Q: The target is an AB hydrolase-1 domain-containing protein from leotiomyceta, possibly one domain of it: MGPKCWSRLSAELDRAGYSSVAPALPSSGSTPPTPDWSKDVETIHKTVSDLVQENDVVVVMHSFSGMTGGTSLEGLDKQTCLSKGLKGGVIRLVYIVAFLVPEGFQHSPQGTRDNMIGEMKTDLKANVIPVRPEDVKDMFYQDVDDETVAELRKDLRPQSFASFWSITNHAAWRYIPTTYVLCLEDKPLSTATTVAAARYLIETAKASGRHKIDNVIECGAGHSPFISKPQWTAETLISEARRHD

The starting binder is a nanobody, numbered sequentially along its chain: QVQLQESGGGLVQPGGSLRLSCAASGFTFSDDNMYWVRQAPEKGLEWVSTISADGDDTYYKDSVKGRFTVSRDNAKNTLYLQMNSLKPEDAAQYYCAKRLIVEGDFVLILAFAAYRGQGTQVTVSS

A model of the two together, with the target as the first chain:
């Protein structure tokens, strides 16, 4: 995907006074492709750490970033930030078709494409998911009109495949109030992000007794509701940001 | 480095007017949507108004609509808020704020009125 994926949602959020930031993630578009997700984790952690000095924040994780977002937020929950004398903290996580997984999760064993679904093209030798233009609608934009898909196709960034071999070491959903958005019309790209797998992982997390997952929202959208349903997505995020006011 | 400096606050009687200014530097002002927010004593930040980068689209909180006018001068890197028919409930510290940068995908971080200046005080005396 590319940074224009947020444009419609950001415009809706601007109208309600919500500033938004989406930092460039090295696993997306780097040459050479990154060897793991460590630079993504550093980037997310730094961006959020800077903001929580003065602000409460909501972190929205889409698809892949459920793993790196979950790992990068250790110590950034509101209660911990307040105990360190900061004025803000992360007050909510929102997962959108994203990996909600515990510590020690590895998506694919080293050197493999295991747990990828369907005809997703990978180039293990070159360490990329090339994200070809003809695959884009099926992968990311099932319920998005073809004219919009054609524009989004222009900003495609290949993703580092070796980032799927990294291992989680923190599960932020244990410490931060968490919303999961289930996209019922998504065509899954991973065995761990099917609707059934997401429900199972949510229920398993709840059964552990160590979680802060307090809302699960069903959405009749494909992979990218922030593009196909931007007003609904903005209203949902604002409502969830204000939960427990 | 982004810098925002609000000015033009002061003491005014109910029904009076004030014009706030926000001088901006450290970014390309004409590329960004801008906001006004306010904070009354012992209350949270409250959104007041938004203006698009080119100035063509404006949005207002319902309680100020028709009384407040947001504008910008992109040649001077300055944002304005004309406040007319001021009421005691309008008394607050007023801040301008800018949109944060969207350069990537997969993660979106939201914060209410991040990157704001020091503010300017508006007091409405009875």
């Amino acid at each position: 995907m590319g940074p224009k994926c947020w444009s419609r949602l950001s415009a809706e959020l601007d109208r309600a006074g919500y500033s938004s930031v989406a930092p460039a993630l090295p696993s997306s578009g780097s040459t050479p492709p990154t060897p793991d997700w460590s630079k993504d984790v550093e980037t997310i952690h730094k961006t959020v750490s800077d903001l929580v000095q003065e602000n409460d924040v909501v972190v929205v994780m889409h698809s892949f970033s459920g793993m790196t977002g979950g790992t990068s937020l250790e110590g950034l929950d509101k209660q911990t930030c307040l105990s360190k004398g900061l004025k803000g903290g992360v007050i909510r996580l929102v997962y959108i078709v994203a990996f909600l997984v515990p510590e020690g999760f590895q998506h694919s064993p080293q050197g493999t494409r295991d747990n990828m679904i369907g005809e997703m093209k990978t180039d293990l030798k070159a360490n990329v998911i090339p994200v070809r233009p003809e695959d884009v609608k099926d992968m990311f934009y099932q319920d998005v009109d073809d004219e919009t898909v054609a524009e989004l196709r222009k900003d495609l960034r290949p993703q580092s495949f070796a980032s799927f071999w990294s291992i989680t070491n923190h599960a932020a959903w244990r410490y931060i109030p968490t919303t999961y958005v289930l996209c019922l019309e998504d065509k899954p790209l991973s065995t761990a992000t099917t609707v059934a797998a997401a429900r199972y992982l949510i229920e398993t997390a709840k059964a552990s007794g160590r979680h802060k997952i307090d809302n699960v929202i069903e959405c009749g959208a494909g992979h990218s509701p922030f593009i196909s349903k931007p007003q609904w997505t903005a209203e949902t995020l604002i409502s969830e940001a204000r939960r427990h006011d | 480095q982004v810098q925002l400096q609000e000015s033009g606050g002061g003491l005014v009687q109910p029904g009076g007017s004030l014009r706030l200014s926000c001088a901006a530097s450290g970014f390309t002002f004409s590329d960004d949507n801008m906001y006004w927010v306010r904070q009354a004593p012992e209350k949270g930040l409250e959104w007041v108004s938004t203006i698009s980068a080119d100035g063509d689209d404006t949005y207002y909180k319902d309680s100020v609509k028709g009384r407040f006018t947001v504008s910008r001068d992109n040649a001077k890197n300055t944002l304005y808020l004309q406040m007319n028919s001021l009421k005691p409930e309008d008394a607050a510290q007023y801040y301008c704020a800018k949109r944060l940068i969207v350069e990537g995908d997969f993660v979106l971080i939201l914060a209410f009125a991040a990157y704001r200046g020091q503010g300017t005080q508006v007091t409405v005396s009875s």

Where do they meet?

A: The binder's long CDR3 forms backbone hydrogen bonds along target Ser19 to Ala22 and Val58 to His62, placing side chains among largely hydrophobic strand and helix residues. CDR1 and CDR2 meet target Asp14 and Arg15. All structures and outcomes here are computed predictions, and none is a laboratory measurement.

Q: What happens with Leu100Ile and Leu108Arg in CDR3?

A: Predicted affinity decreases sharply. Leu100 originally touches target Val21 and Leu51, while Leu108 rests against target Trp6, Leu9 and Ser20. The variant cannot be placed reliably. A charge in Leu108's greasy surroundings is the likelier problem, though the substitutions are not separated.

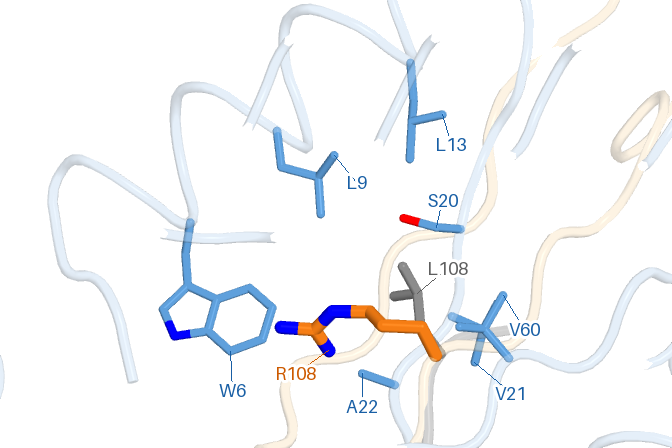
Leu108Arg, with the old side chain gray, the new one orange, and target residues including Trp6, Leu9 and Val60 blue. Throughout, dashed lines are the polar contacts of just the one model drawn; the description keeps to bonds found in a majority of the models.

Q: And Ile101Val with Leu110Val?

A: Predicted affinity is essentially unchanged, so the starting design stays. Position 101 keeps its backbone hydrogen bond to target Ala22. Val110 retains target Leu13 and gains Tyr18, but gives up leucine's packing against Ser20, Val58, Val60 and Leu237. Binder Ile109 picks up target Leu51, which may help compensate.

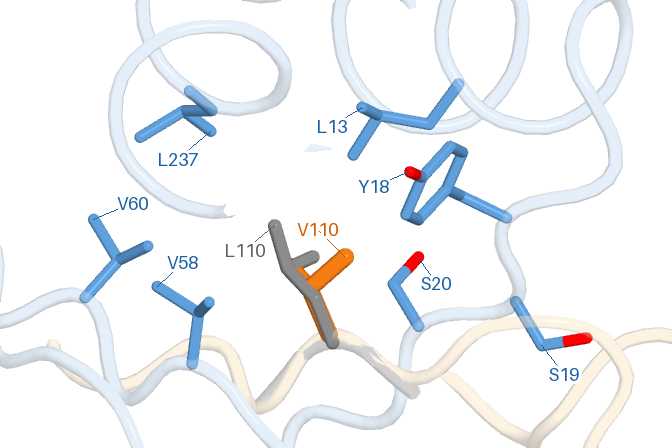
Leu110Val beside target Leu13, Tyr18, Val58 and Leu237.

Q: How do Glu103Asp and Ile109Thr fare?

A: This design underperforms the start badly in silico. Glu103 originally bonds through its backbone to target Ala22 and Arg157, which aspartate could also do. Ile109 lies among target Val21, Pro23, Thr47, Val48 and Val57, where a smaller, polar threonine probably fits poorly. Without a dependable structure for the variant, that remains an inference.

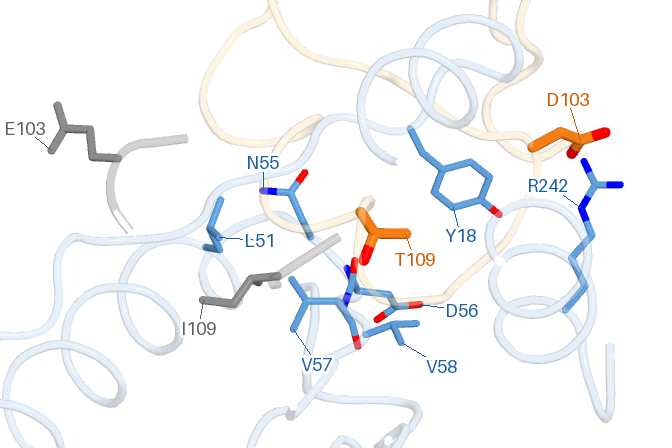
Ile109Thr and Glu103Asp laid onto the earlier design's pose, with target Tyr18, Leu51 and Val57.

Q: What about Ser52Phe in CDR2 with Val102Gly in CDR3?

A: Predicted affinity increases, making this the best design so far. Ser52 has no stable contact, whereas phenylalanine lies against Ala11, Asp14 and Arg15 on a target helix. Gly102 gives up valine's packing on target Trp6 and Ala22, and nearby hydrogen bonds to target Trp6 and Gly2 disappear. The ring's added surface may outweigh those losses, or glycine may ease the loop's bend. Both substitutions carry forward.

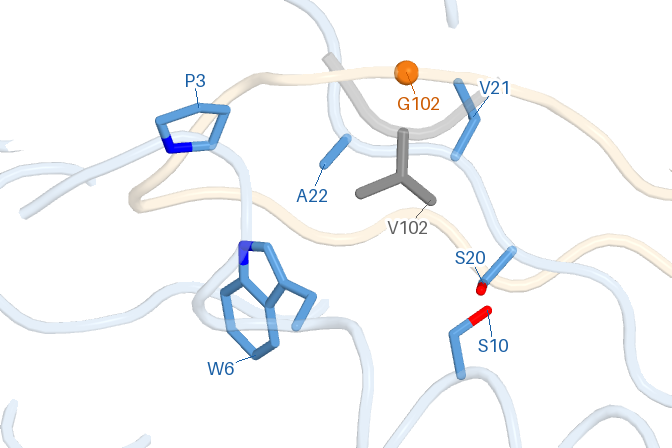
Val102Gly near target Trp6, Val21 and Ala22.

Q: What do Ile101Lys, Val107Ile and Phe112Leu do on that background?

A: Together they outperform it in silico and become the best design so far. Val107 touches only target Ile44, while the longer isoleucine also reaches Pro23, Leu25, Val59 and Met61. Leu112 keeps target Gly17 and adds Tyr18. Position 101 only grazes the target before and after, which may explain why a charge is tolerated. No single substitution can take the credit.

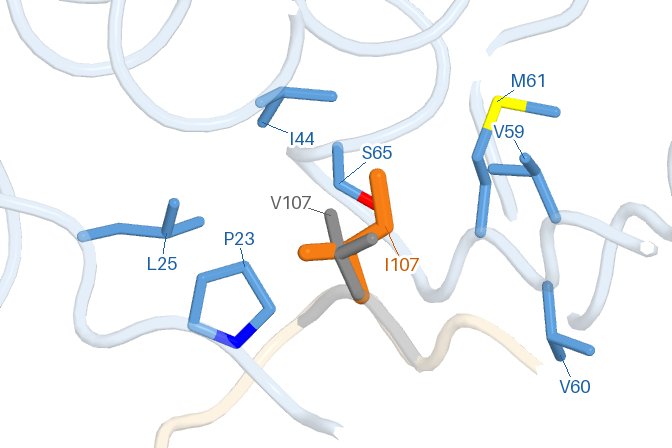
Val107Ile among target Pro23, Leu25, Ile44, Val59 and Met61.

Q: How about Ile107Leu with Leu110Arg?

A: There is a large decrease in predicted affinity, and no trustworthy pose emerges. Leucine preserves the hydrophobic character of position 107. Arginine, however, brings a charge to where Leu110 nestles against target Leu13, Ser20, Val58 and Leu237, making it the more plausible cause.

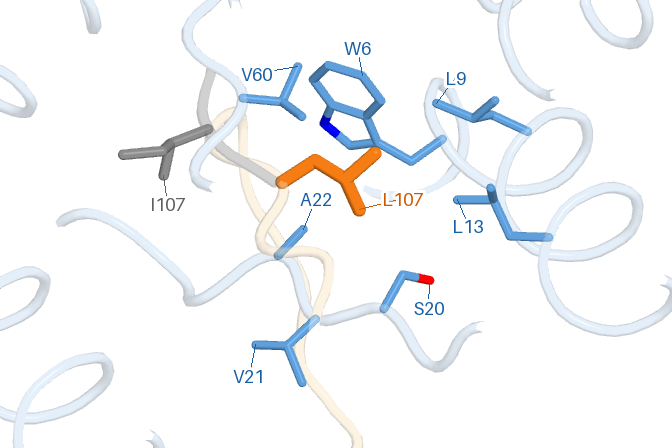
Ile107Leu, shown with target Trp6, Leu9, Ala22 and Val60.

Q: And Leu108Phe with Leu110Ile?

A: The pair underperforms the best design so far in silico. Phe108 trades target Val21 and Ala22 for Ser10, Leu13 and Val60, while Ile110 trades packing on target Ser20 and Val58 for Tyr18. Both keep their backbone hydrogen bonds, but binder Asp105 loses its bond to target Ser28. Since both remain hydrophobic, shape seems to matter too.

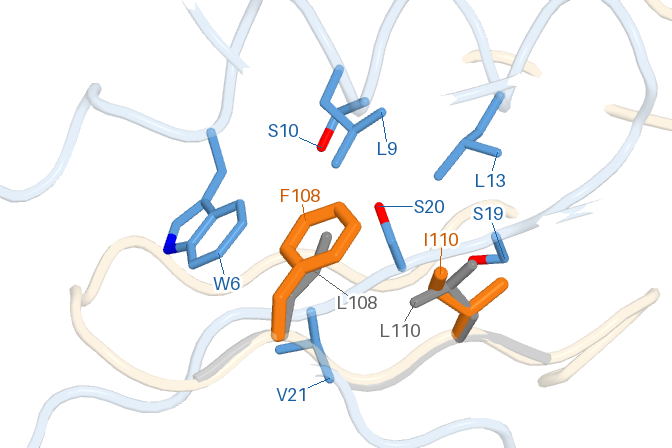
Leu108Phe and Leu110Ile with target Trp6, Leu9, Leu13 and Ser20.

Q: What comes of Gly104Leu and Phe106Gly?

A: Predicted affinity decreases steeply. Gly104 normally bonds to the backbone of target Ala22, and Phe106 leans on target Phe64 and Gln159. The variant's placement is uncertain, but leucine may crowd a tight stretch of the loop, while glycine at 106 removes the ring and adds flexibility.

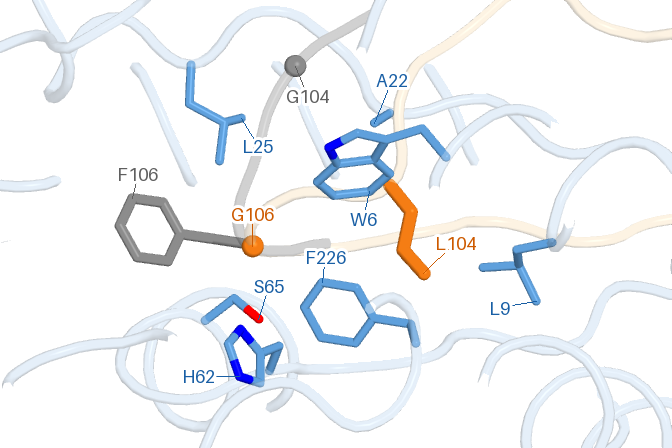
Phe106Gly and Gly104Leu near target Trp6, Ala22, His62 and Ser65.

Q: What about Gly102Arg, Leu108Trp and Leu110Tyr?

A: In silico, this design underperforms by a wide margin. Arg102 reaches target Trp6 and Ala22, where glycine makes little contact. Trp108 gains packing on target Val60 and Phe226 but loses Trp6, Ser20 and Val21. Tyr110 loses target Leu13 and bonds to the backbone of Leu237. Elsewhere, binder Tyr59 loses its bond to target Arg15, and binder Leu100 leaves target Leu51. The added bulk may shift the binder out of its better fit.

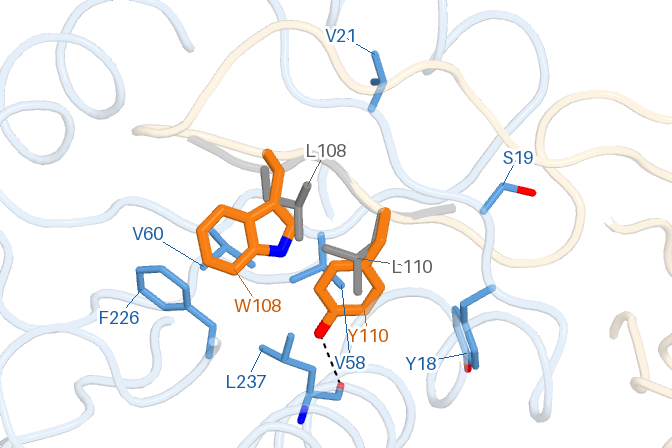
Leu108Trp and Leu110Tyr among target Tyr18, Val60, Phe226 and Leu237.

Q: How does Phe106Gly do with Ala111Pro?

A: Predicted affinity decreases greatly. Gly106 keeps the backbone bonds to target His62 and Ser65, but the ring's contacts with Phe64 and Gln159 vanish. Pro111 touches target Leu51 and Asn55 but loses alanine's hydrogen bonds to target Ser19, consistent with proline lacking a backbone NH. Binder Phe52 also leaves target Asp14 and Arg15. Either substitution could be responsible.

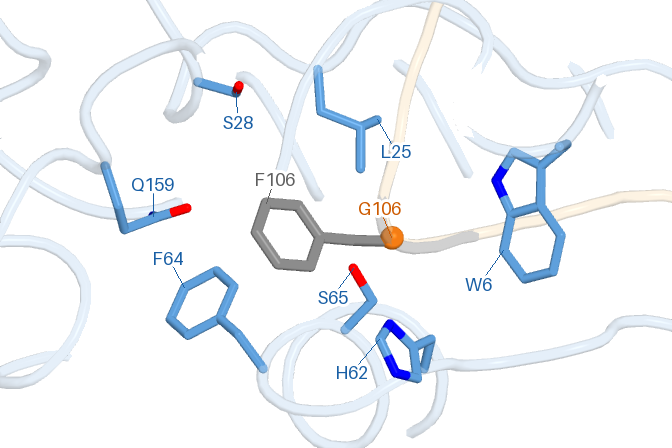
Phe106Gly beside target His62, Phe64, Ser65 and Gln159.

Q: And Tyr35His in CDR1 with Gly104Tyr?

A: The design heavily underperforms in silico, with no reliable binding arrangement. Tyr35 bonds to target Asp14 and also touches Gly17 and Ser19, which the shorter histidine may not reach. Tyrosine at 104 may crowd the backbone's approach to target Ala22. Both designs replacing Gly104 fare poorly, though each carries another substitution.

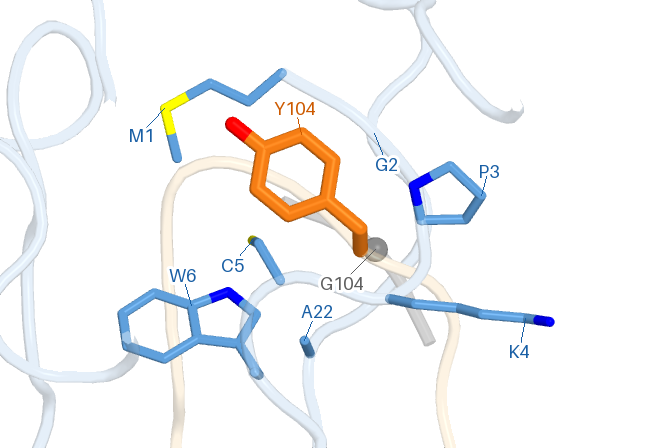
Gly104Tyr near target Pro3, Trp6 and Ala22.

Q: What happens with Lys101Met and Ile107Leu?

A: Predicted affinity holds about level, and neither is kept. Position 101 still only brushes the target. Leu107 retains target Pro23, Ile44 and Val59, exchanging Leu25 and Met61 for Ser65. This tolerance points to Leu110Arg as the trouble in the earlier design containing Ile107Leu.

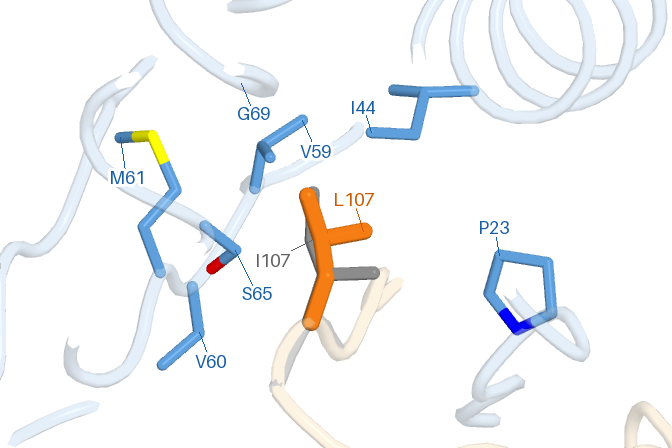
Ile107Leu among target Pro23, Ile44, Val59 and Ser65.

Q: How do Arg99Tyr and Asp105Ile fare?

A: They bring a large decrease in predicted affinity. Position 99 hardly meets target Asp14 and Ser19 with either side chain. Ile105 keeps target Met1 and adds packing on Gly2, Cys5 and Ser28, but cannot make aspartate's hydrogen bond to Ser28. Binder Tyr59 also loses its bond to target Arg15. These polar interactions may be worth more than the extra packing.

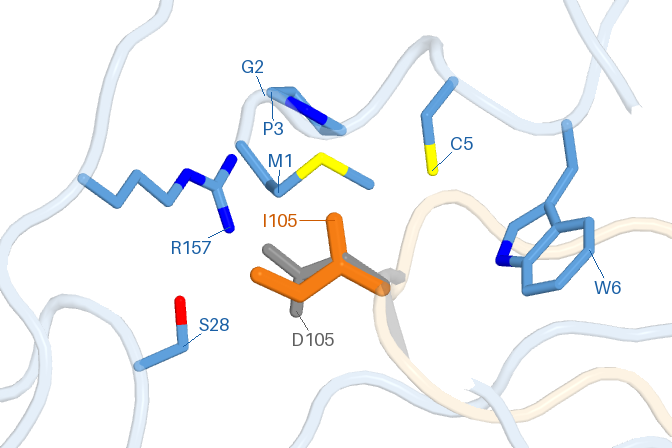
Asp105Ile beside target Met1, Gly2, Cys5 and Ser28.

Q: And Asp105Glu with Ile107Val?

A: This design outperforms the best design so far in silico, and both substitutions are kept. Glu105 preserves the contacts with target Met1 and Ser28, and its longer side chain also touches Gly2 and bonds to that residue's backbone. Val107, the starting residue, again touches only target Ile44. Binder Gly104 regains its bond to target Trp6, and binder Phe106 reaches target Leu25. Glutamate's reach is a plausible explanation, but valine may also let the loop settle.

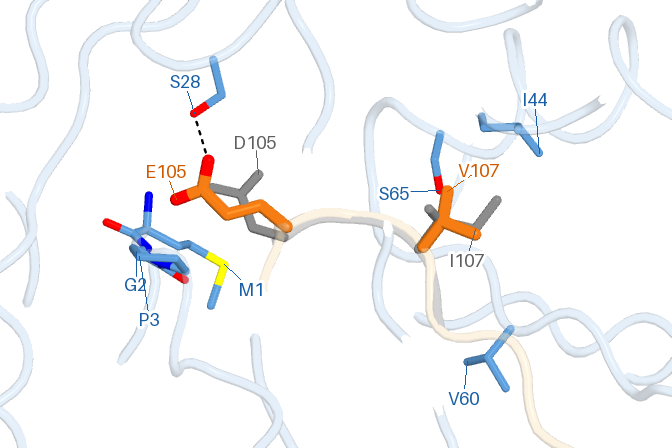
Ile107Val and Asp105Glu with target Met1, Gly2, Ser28 and Ile44.

Q: Which design ranks highest overall?

A: That one, with predicted affinity far above the start and a confidently modelled interface. It carries Ser52Phe, Ile101Lys, Val102Gly, Asp105Glu and Phe112Leu: QVQLQESGGGLVQPGGSLRLSCAASGFTFSDDNMYWVRQAPEKGLEWVSTIFADGDDTYYKDSVKGRFTVSRDNAKNTLYLQMNSLKPEDAAQYYCAKRLKGEGEFVLILALAAYRGQGTQVTVSS

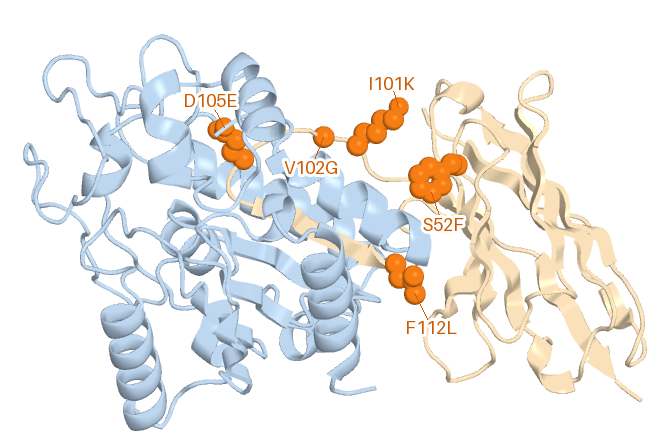
The whole final complex, with the target pale blue, the binder pale orange and side chains that differ from the start as orange spheres.

Q: What does this target want from a binder?

A: The predictions favor a CDR3 that pairs its backbone with the target's strands and fills the hydrophobic spaces around them with medium aliphatic side chains: Leu108, Ile109 and Leu110. Valine appears tolerable at 110, position 107 accepts valine, isoleucine or leucine, and position 101 is permissive.

The favored designs also have glycine at 102 and 104, an acidic hydrogen-bond acceptor at 105, an aromatic ring at 106, and alanine at 111 with its backbone free to bond. Binder Tyr35 and Phe52 cover the helix around target Asp14.

The predictions disfavor designs with charged or bulky aromatic residues at 108 and 110, a polar residue at 109, a large one at 104, isoleucine at 105, glycine at 106 or proline at 111. Because the substitutions come in groups, each preference is an inference.